Nanobody against acyl carrier protein: working through the mutants one at a time

The target is the acyl carrier protein from Micromonospora.

Target sequence: MKEIVRGCMDSPSLDLQPDTDLWAAGITSMQVVRVMIAVEEEFEIELPEEVLTRETFTSVQAITQAVRELVAGESRVIGTSA
Starting nanobody: QVQLVESGGGLVQAGGSLRLSCAASGFTAIVWRMEWYRQAPGKEREGVARIYSDGHGTRYADSVKGRFTISRDNAKNTVYLQMNSLKPEDTAVYYCNVRTWDPFDYSESYWGQGTQVTVSA

Here is the predicted structure of the unmutated complex.
């Protein structure tokens, strides 16, 4: 996830940590769009509208969590304990 | 005022070609994903083709790969679906879909009215 975000921001010298506030670091709306596209292509997923919020793109950690929940939900269709 | 106007549908014999158009206007948010979907009678709507606004990414349903091509004309703000080697199984209503991003915390999805494509044997 870090490498996708770093590439989309064109900021090779940015000290990008999992909790770095991307909006405070200067991520733009066009760069967020580039991240959305890269995530859909890399993980072969479709991001639902509910995930596409400013809060989701606040940090690498927030983006990673949203993707993990989508992948976990799909892979648990049969494995649900109910 | 957002508008998506589809055109180019019709009746064609198997092996023929059609070109669908989706003219888009009135968008103020960033358009990032444009798609064609189709729905045959008694079936669920399915994705056919996708193009991302960065111009690099396209995806196709396996059933249409090599026969259909999605493209866009930024000067006309129009998305196209070139359909070649059409089969009776391609018969459906085809829908244009556009997804936007607003920097103030929402994404929206917009649909056209649909255009009928009928492929006779």
């Amino acid at each position: 996830m870090k490498e996708i975000v770093r590439g989309c921001m064109d900021s090779p010298s940015l000290d990008l940590q999992p909790d770095t506030d991307l909006w405070a670091a200067g991520i733009t709306s066009m760069q967020v769009v580039r991240v959305m596209i890269a995530v859909e292509e890399e993980f072969e997923i479709e991001l639902p509208e509910e995930v596409l919020t400013r809060e989701t793109f606040t940090s690498v950690q927030a983006i990673t969590q949203a993707v993990r929940e989508l992948v976990a939900g799909e892979s648990r269709v049969i494995g649900t304990s109910a | 005022q957002v508008q998506l106007v589809e055109s180019g549908g019709g009746l064609v014999q198997a092996g023929g070609s059609l070109r669908l158009s989706c003219a888009a206007s009135g968008f103020t948010a960033i358009v990032w994903r444009m798609e064609w979907y189709r729905q045959a009678p008694g079936k669920e709507r399915e994705g056919v083709a996708r193009i991302y606004s960065d111009g690099h990414g396209t995806r196709y349903a396996d059933s249409v790969k090599g026969r259909f091509t999605i493209s866009r004309d930024n000067a006309k703000n129009t998305v196209y679906l070139q359909m070649n080697s059409l089969k009776p199984e391609d018969t459906a209503v085809y829908y244009c879909n556009v997804r936007t991003w607003d920097p103030f915390d929402y994404s929206e999805s917009y649909w056209g009215q649909g255009t009928q494509v009928t492929v006779s044997a």

Every structure and every effect below is computed: the effects come from how a structure prediction model scores the interface, and no experiment has confirmed any of them.

1. Following Pro103Ala/Ser109Gly, this binder will probably bind the target as tightly as the running best, which at this point is the starting nanobody. Both swaps are in CDR3. The binder's Pro103 rests against the target's Ser29, at the start of a helix, and Ala103 loses that contact. Position 109 only grazes the target's Glu49 with either residue. Meanwhile the binder's Asp105 picks up a salt bridge with the target's Arg54 and packs against its Trp23, which may make up for the lost proline contact. The running best stays as it was.

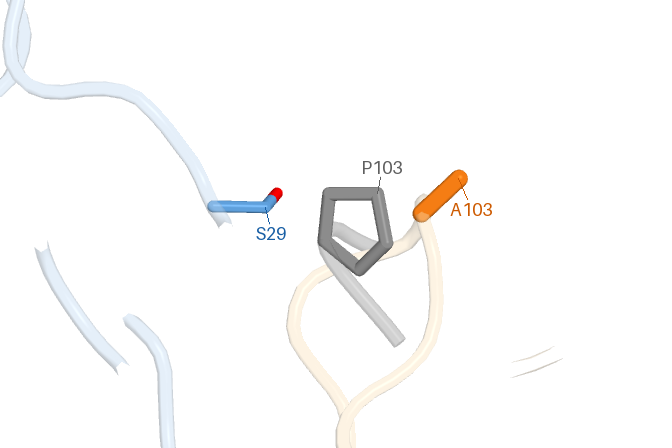
Close-up of Pro103Ala near the target's Ser29, with the old side chain in gray, the new one in orange and the target's residues in blue. Each close-up shows one of several predicted models, with close polar atoms joined by dashes; the text follows the consensus of the predictions, so the two can differ.

2. It seems that the Arg50Lys/Trp101Ile variant binds the target less strongly than the running best. In the running best, Arg50 (CDR2) forms salt bridges with the target's Glu40 and Glu46, and Trp101 (CDR3) lies across Ser29, Val32, Val33, Met36, Leu52 and Thr53. The mutant's predicted pose is too uncertain to read new contacts from. Lysine keeps the positive charge, while isoleucine is much smaller than tryptophan and has no ring, so the loss of bulk at 101 is a reasonable suspect. With two swaps made together, that stays a suspicion. Neither is kept.

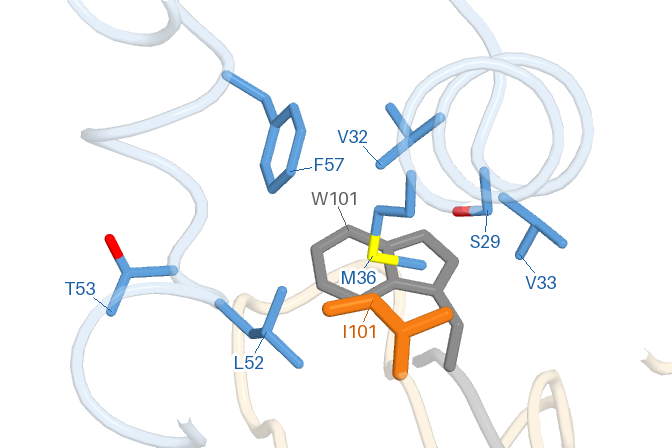
Close-up of Trp101Ile, with the target's Ser29, Val32, Val33, Met36, Leu52, Thr53 and Phe57.

3. Binding of the target by this binder after Tyr52Leu/Trp101Tyr is predicted to deteriorate. Tyr52 (CDR2) packs on the target's Ile37, Glu40 and Glu41 and hydrogen-bonds to Glu40. Leucine could still be greasy next to Ile37, but it has no polar group to offer a glutamate. At 101 the swap keeps an aromatic ring, though a smaller one than tryptophan's. Again the model doesn't settle on a trustworthy pose, so the contacts can't say which swap does the harm. Both are dropped.

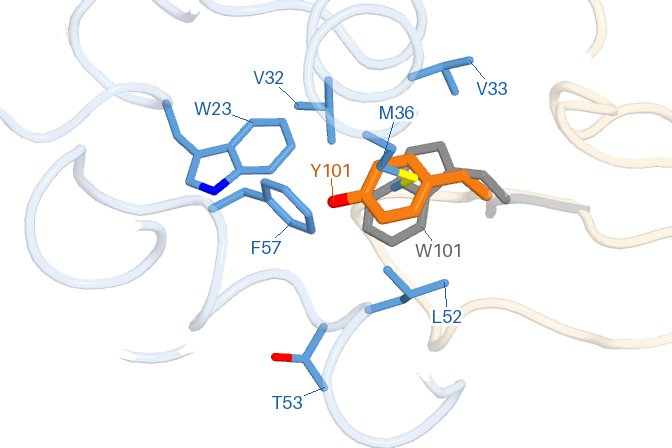
Close-up of Trp101Tyr, with the target's Trp23, Val32, Val33, Met36, Leu52, Thr53 and Phe57.

4. The Arg50Lys/Tyr106Leu variant, set against the running best, is predicted to be an equivalent binder of the target. Lys50 keeps the salt bridge with the target's Glu46 but loses the one with Glu40. Nearby, the binder's Arg59 also gives up its hydrogen bond to the backbone of Glu40. Residue 106, in CDR3, touches the target only lightly: Tyr106 brushes Leu52, and Leu106 brushes Thr53 instead. Holding on to one of the two salt bridges may be enough here, since the positive charge is still there. The running best doesn't change.

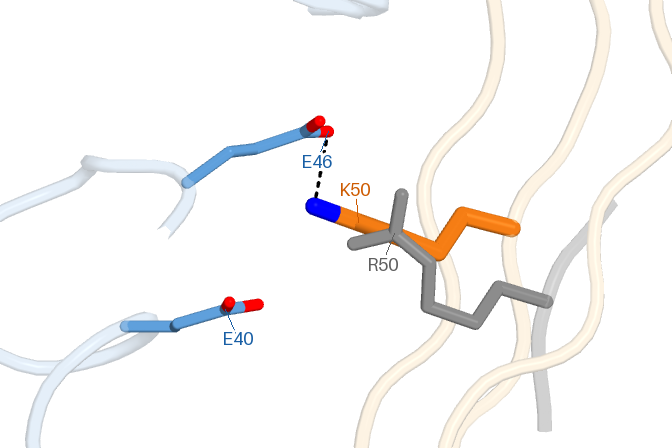
Close-up of Arg50Lys beside the target's Glu40 and Glu46.

5. Carrying Tyr52His/Pro103Asp, the binder is probably a stronger binder than the running best. His52 still packs on the target's Ile37 and Glu41, and it now hydrogen-bonds to both Glu40 and Glu41, where Tyr52 bonded to Glu40 alone. Asp103 replaces proline's simple packing on Ser29 with a hydrogen bond to it. Around them, the binder's Trp32 reaches Ile37, Arg33 packs on Glu40 and Arg99 packs on Leu52, while Arg59 loses its bond to the backbone of Glu40. Both new side chains are polar and face polar partners, which fits the gain, but the two effects can't be separated. Both swaps carry forward.

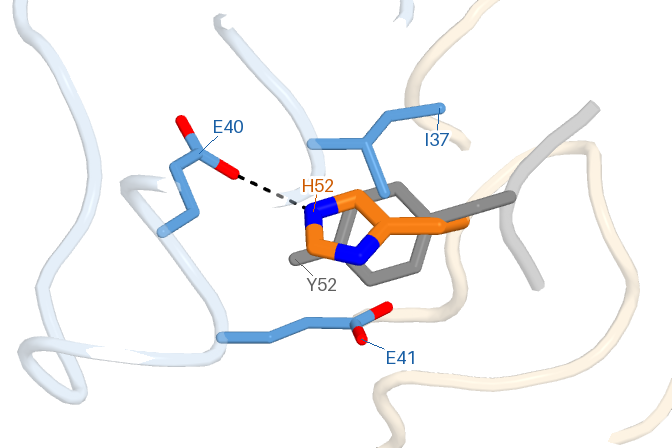
Close-up of Tyr52His, with the target's Ile37, Glu40 and Glu41.

6. Computationally, the binder carrying Asp54Tyr/Tyr106Gly bound favorably compared with the running best. Asp54, in CDR2, sits close to the target's Glu41, negative next to negative. Tyr54 packs instead on the helix residues Met30, Val33 and Ile37. A likely reason for the gain is that an aromatic ring suits this greasy patch better than a charge that Glu41 repels. Gly106 still only skims the target, at Leu52 and Thr53, so its share is unclear. Elsewhere, the binder's Trp101 and Asp103 both come to pack on the target's Trp23, while Arg99 lets go of Leu52. Both swaps join the running best.

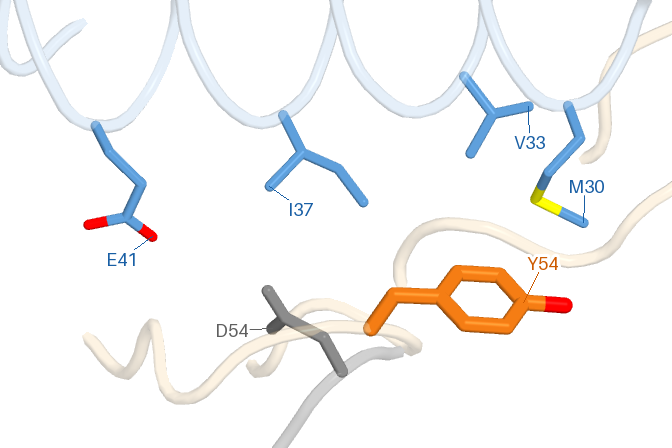
Close-up of Asp54Tyr, with the target's Met30, Val33, Ile37 and Glu41.

7. Following Asp103Asn, this binder will, by prediction, bind the target more tightly. This is a single swap, so the effect belongs to it. Asp103 already packs on the target's Trp23 and Ser29, hydrogen-bonds to Ser29, and uses its own backbone to bond to Arg54. Asn103 keeps all of that, its side chain adds a hydrogen bond to the backbone of Ile27, and its backbone adds one to Ser29. The likely reason is that a neutral amide can both give and accept hydrogen bonds, which a charged carboxylate can't. The binder's Arg33 also gains a salt bridge with Glu46, and Arg99 packs on Leu52 again. Trp101 loses Trp23 and Phe57 but gains Arg54. Asn103 stays in.

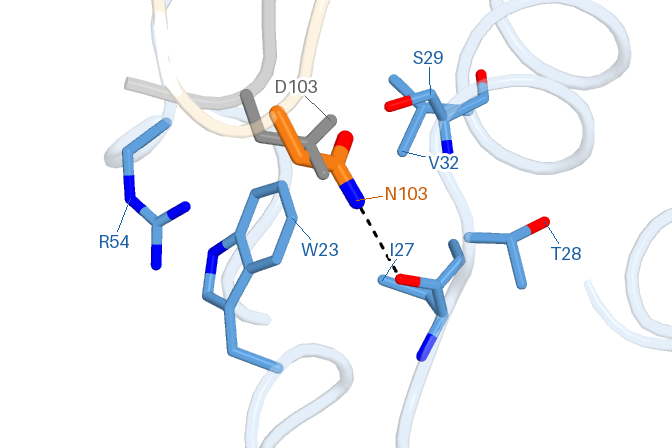
Close-up of Asp103Asn, with the target's Trp23, Ile27, Thr28, Ser29, Val32 and Arg54.

8. It seems that the His52Ile/Asp102Asn variant binds the target far less strongly than the running best. Ile52 still packs on the target's Ile37, but the hydrogen bonds to Glu40 and Glu41 are gone, as is the packing on Glu41. Isoleucine has nothing polar to give those two acids, which probably accounts for some of the drop. Residue 102, in CDR3, just grazes Ser29 before and after, so its contacts explain little. The binder's Arg33 also loses its packing on Glu40 and its bond to the backbone of Leu47, and Arg50 trades Glu40 for Glu46. The running best keeps His52 and Asp102.

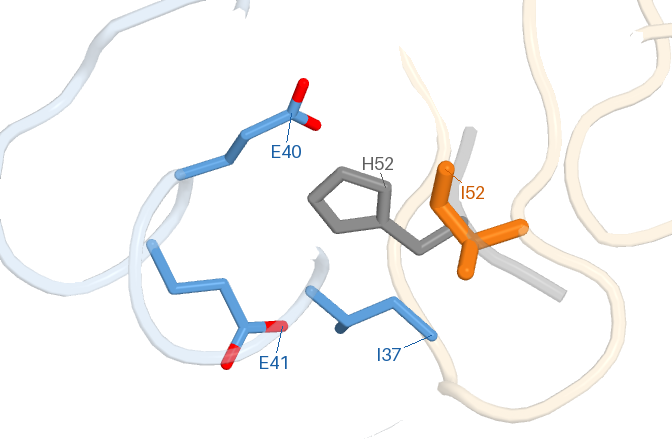
Close-up of His52Ile, with the target's Ile37, Glu40 and Glu41.

9. Binding of the target by this binder after Gly55Asn/Asn103Leu is expected to deteriorate. Leu103 packs on the target's Trp23 but loses Ser29 and every hydrogen bond Asn103 had, those to Ile27, Ser29 and Arg54 included. A nonpolar side chain can't replace asparagine's polar contacts, so that is the likeliest weak point. Asn55, in CDR2, makes only slight contact with Ile37 and Glu41. Arg50 and Arg59 of the binder both find salt bridges with Glu46, yet Arg33 loses its own there and Arg50 loses Glu40. With two swaps in play, the blame isn't proven. Neither is adopted.

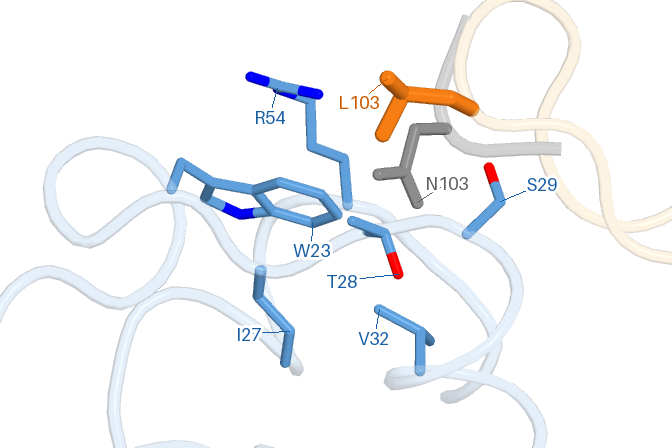
Close-up of Asn103Leu, with the target's Trp23, Ile27, Thr28, Ser29, Val32 and Arg54.

10. The Arg50Tyr variant, set against the running best, is predicted to be a weaker binder of the target. Here the swap stands alone. In the running best, Arg50 holds a salt bridge with the target's Glu40. Tyr50 packs on Glu46 instead and, being uncharged, can't form a salt bridge at all, which is the simplest reading of the loss. The binder's Trp101 also stops packing on Arg54. Arg50 stays.

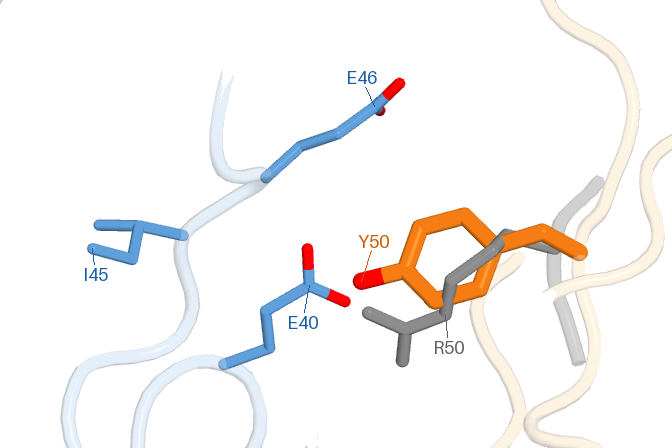
Close-up of Arg50Tyr, with the target's Glu40, Ile45 and Glu46.

11. Carrying Ile30Thr/Tyr54Asp, the binder is probably a weaker binder than the running best. Thr30, in CDR1, still packs on the target's Met30 and Val33 but no longer on Ser29. Asp54 brings back the original residue: the packing on Met30, Val33 and Ile37 disappears, and a negative charge sits near Glu41 once more. Both swaps take greasy surface away from the same patch, which probably hurts, though their shares can't be told apart. Arg33 of the binder also loses its packing and salt bridge with Glu46, and Gly57 loses its backbone hydrogen bond to Glu41. The running best is unchanged.

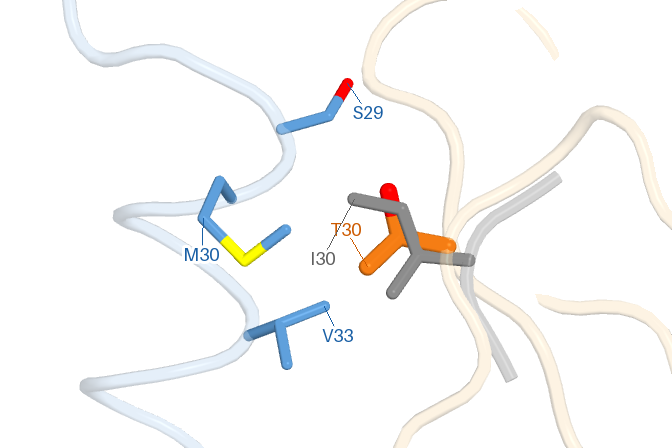
Close-up of Ile30Thr, with the target's Ser29, Met30 and Val33.

12. Computationally, the binder carrying Tyr54Phe bound comparably to the running best. Phe54 packs on the same three target residues as Tyr54: Met30, Val33 and Ile37. The only chemical difference is tyrosine's hydroxyl, which makes no listed contact with the target. So the ring seems to be what counts at this spot. Since the mutant is no better, Tyr54 is retained.

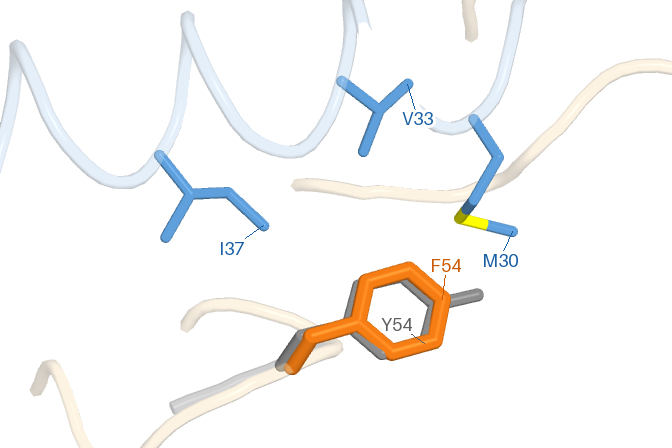
Close-up of Tyr54Phe, with the target's Met30, Val33 and Ile37.

13. Following Asn103Leu/Ser107Asn, this binder will, as modelled, bind the target far less tightly. Leu103 packs on the target's Trp23 and Ser29 but again has none of asparagine's hydrogen bonds, and losing that polarity is the likely problem. Asn107, in CDR3, looks fine on paper: it keeps serine's packing on Leu52 and adds a hydrogen bond between the two backbones. The binder's Arg50 loses its salt bridge with Glu40, and Arg99 loses Leu52. The contacts don't show whether Asn107 adds to the damage. Both positions go back to what they were.

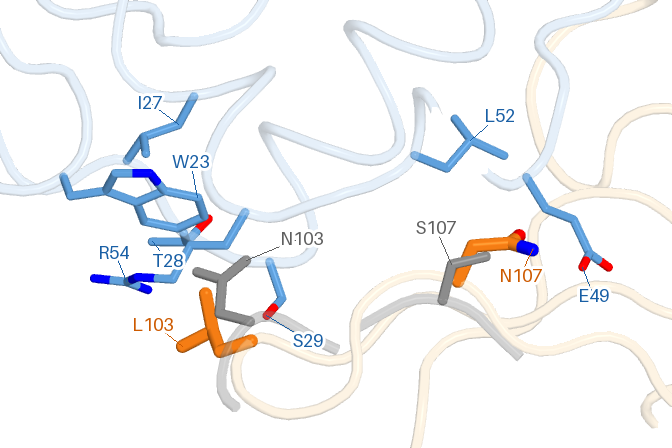
Close-up of Asn103Leu/Ser107Asn, with the target's Trp23, Ile27, Thr28, Ser29, Glu49, Leu52 and Arg54.

14. It seems that the Trp101Val/Asn103Gln variant binds the target far less strongly than the running best. Trp101 covers Ser29, Val32, Val33, Met36, Leu52, Thr53 and Arg54 of the target, and Asn103 beside it supplies the hydrogen bonds to Ile27, Ser29 and Arg54. Valine is far smaller than tryptophan. Glutamine keeps the amide but on a longer chain. No reliable pose comes out, so the new contacts are unknown, but valine's lack of bulk is a plausible cause. Both swaps are set aside.

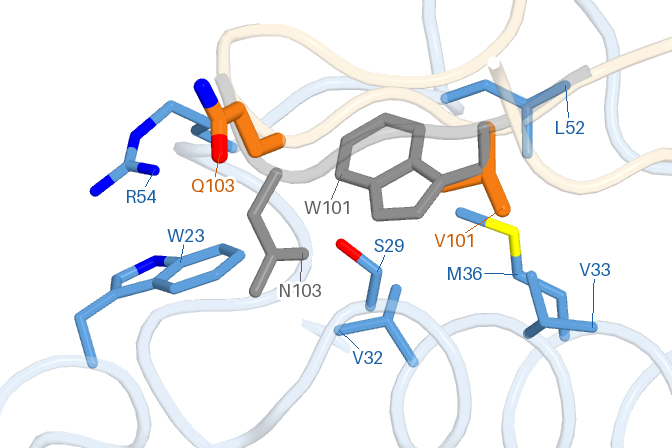
Trp101Val/Asn103Gln laid onto the earlier design's pose, with the target's Trp23, Ser29, Val32, Val33, Met36, Leu52 and Arg54.

15. Binding of the target by this binder after His52Glu/Arg99Gln is predicted to deteriorate badly. Glu52 still packs on the target's Ile37, but it puts a negative charge close to Glu40 and Glu41, where His52 made hydrogen bonds. Like charges repel, so this is the obvious candidate. Gln99, in CDR3, only skims Glu49 and Leu52, where Arg99 packs on both, so it may contribute too. Arg33 of the binder also loses its packing on Glu40 and Glu46. The running best keeps His52 and Arg99.

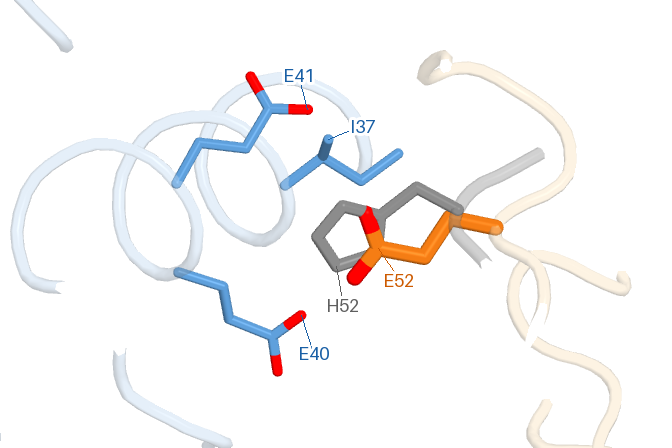
Close-up of His52Glu, with the target's Ile37, Glu40 and Glu41.

16. The Ile30His/Arg99Met variant, set against the running best, is predicted to be a weaker binder of the target. The direct contacts barely move: His30 packs on the target's Ser29, Met30 and Val33 just as Ile30 does, and Met99 packs on Glu49 and Leu52 just as Arg99 does. The one listed loss is the binder's Trp101 coming off Arg54. A more polar ring against Met30 and Val33 may fit less well than isoleucine, but the contacts don't really explain this result. Neither swap is taken up.

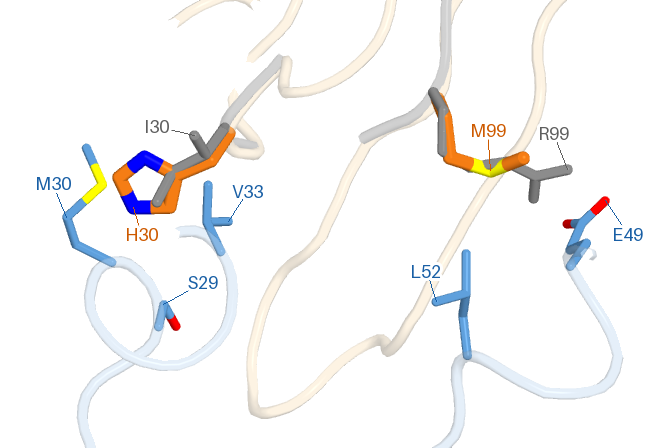
Close-up of Ile30His/Arg99Met, with the target's Ser29, Met30, Val33, Glu49 and Leu52.

17. Carrying Arg50Gly/Arg99Trp, the binder is probably no different a binder from the running best. Gly50 has no side chain, so the salt bridge with the target's Glu40 goes, leaving a faint touch on Ile78. Trp99 packs on Glu49 and Leu52, as Arg99 does. The binder's Glu35 and Tyr37 newly pack on Ile78 and Val77, and Arg59 moves its hydrogen bond from the backbone of Glu44 to that of Ile45. Perhaps these gains, or the large ring at 99, offset the missing charge. The running best stays put.

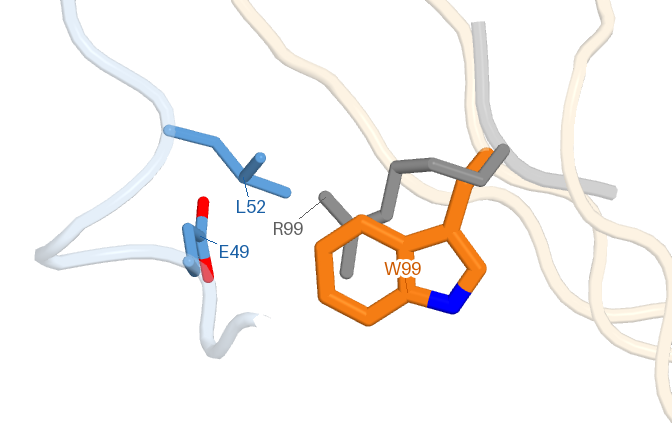
Close-up of Arg99Trp, with the target's Glu49 and Leu52.

The overall best is therefore the mutant from paragraph 7. Relative to the starting nanobody it carries Tyr52His/Asp54Tyr/Pro103Asn/Tyr106Gly, and it is predicted to bind far more strongly, with a confidently modelled interface.

Final sequence: QVQLVESGGGLVQAGGSLRLSCAASGFTAIVWRMEWYRQAPGKEREGVARIHSYGHGTRYADSVKGRFTISRDNAKNTVYLQMNSLKPEDTAVYYCNVRTWDNFDGSESYWGQGTQVTVSA

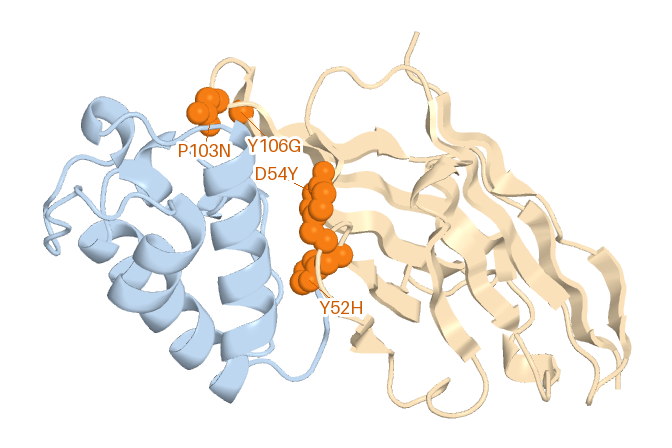
The whole final complex, with the target in pale blue, the binder in pale orange and the side chains that differ from the start as orange spheres.

So what does this target want from a binder? The predictions favor a large aromatic at 101, lying over Val32, Val33, Met36 and Leu52. Isoleucine, tyrosine and valine there all came with weaker predicted binding, though always alongside a second swap.

Next to it, position 103 favors a short polar side chain. Asparagine beats aspartate in a clean comparison, while both mutants with leucine lose ground. Glutamine was only tried together with the loss of Trp101, so it remains open.

On the patch formed by Met30, Val33 and Ile37, the predictions favor an aromatic at 54, with tyrosine and phenylalanine equally good. Aspartate there is best avoided, as it faces Glu41. Isoleucine at 30 covers part of the same patch; threonine and histidine both appeared in weaker mutants, but never alone.

The acidic stretch, Glu40, Glu41 and Glu46, calls for positive or hydrogen-bonding groups and no added negative charge. Histidine at 52 fits that, while isoleucine and glutamate there went with large predicted losses, each with a partner swap. Arg33 bridges Glu40 and Glu46 in the final design but was never varied. Arginine at 50 is the safe choice: tyrosine alone is worse, yet lysine and glycine each broke even in one pairing, so the position has some give.

At 99, the predictions favor a side chain big enough to pack on Glu49 and Leu52. Arginine does that, and tryptophan held level in its one pairing. Glutamine made only slight contact in a much weaker mutant, and methionine packed well but still came with a loss, so contact alone doesn't settle this position.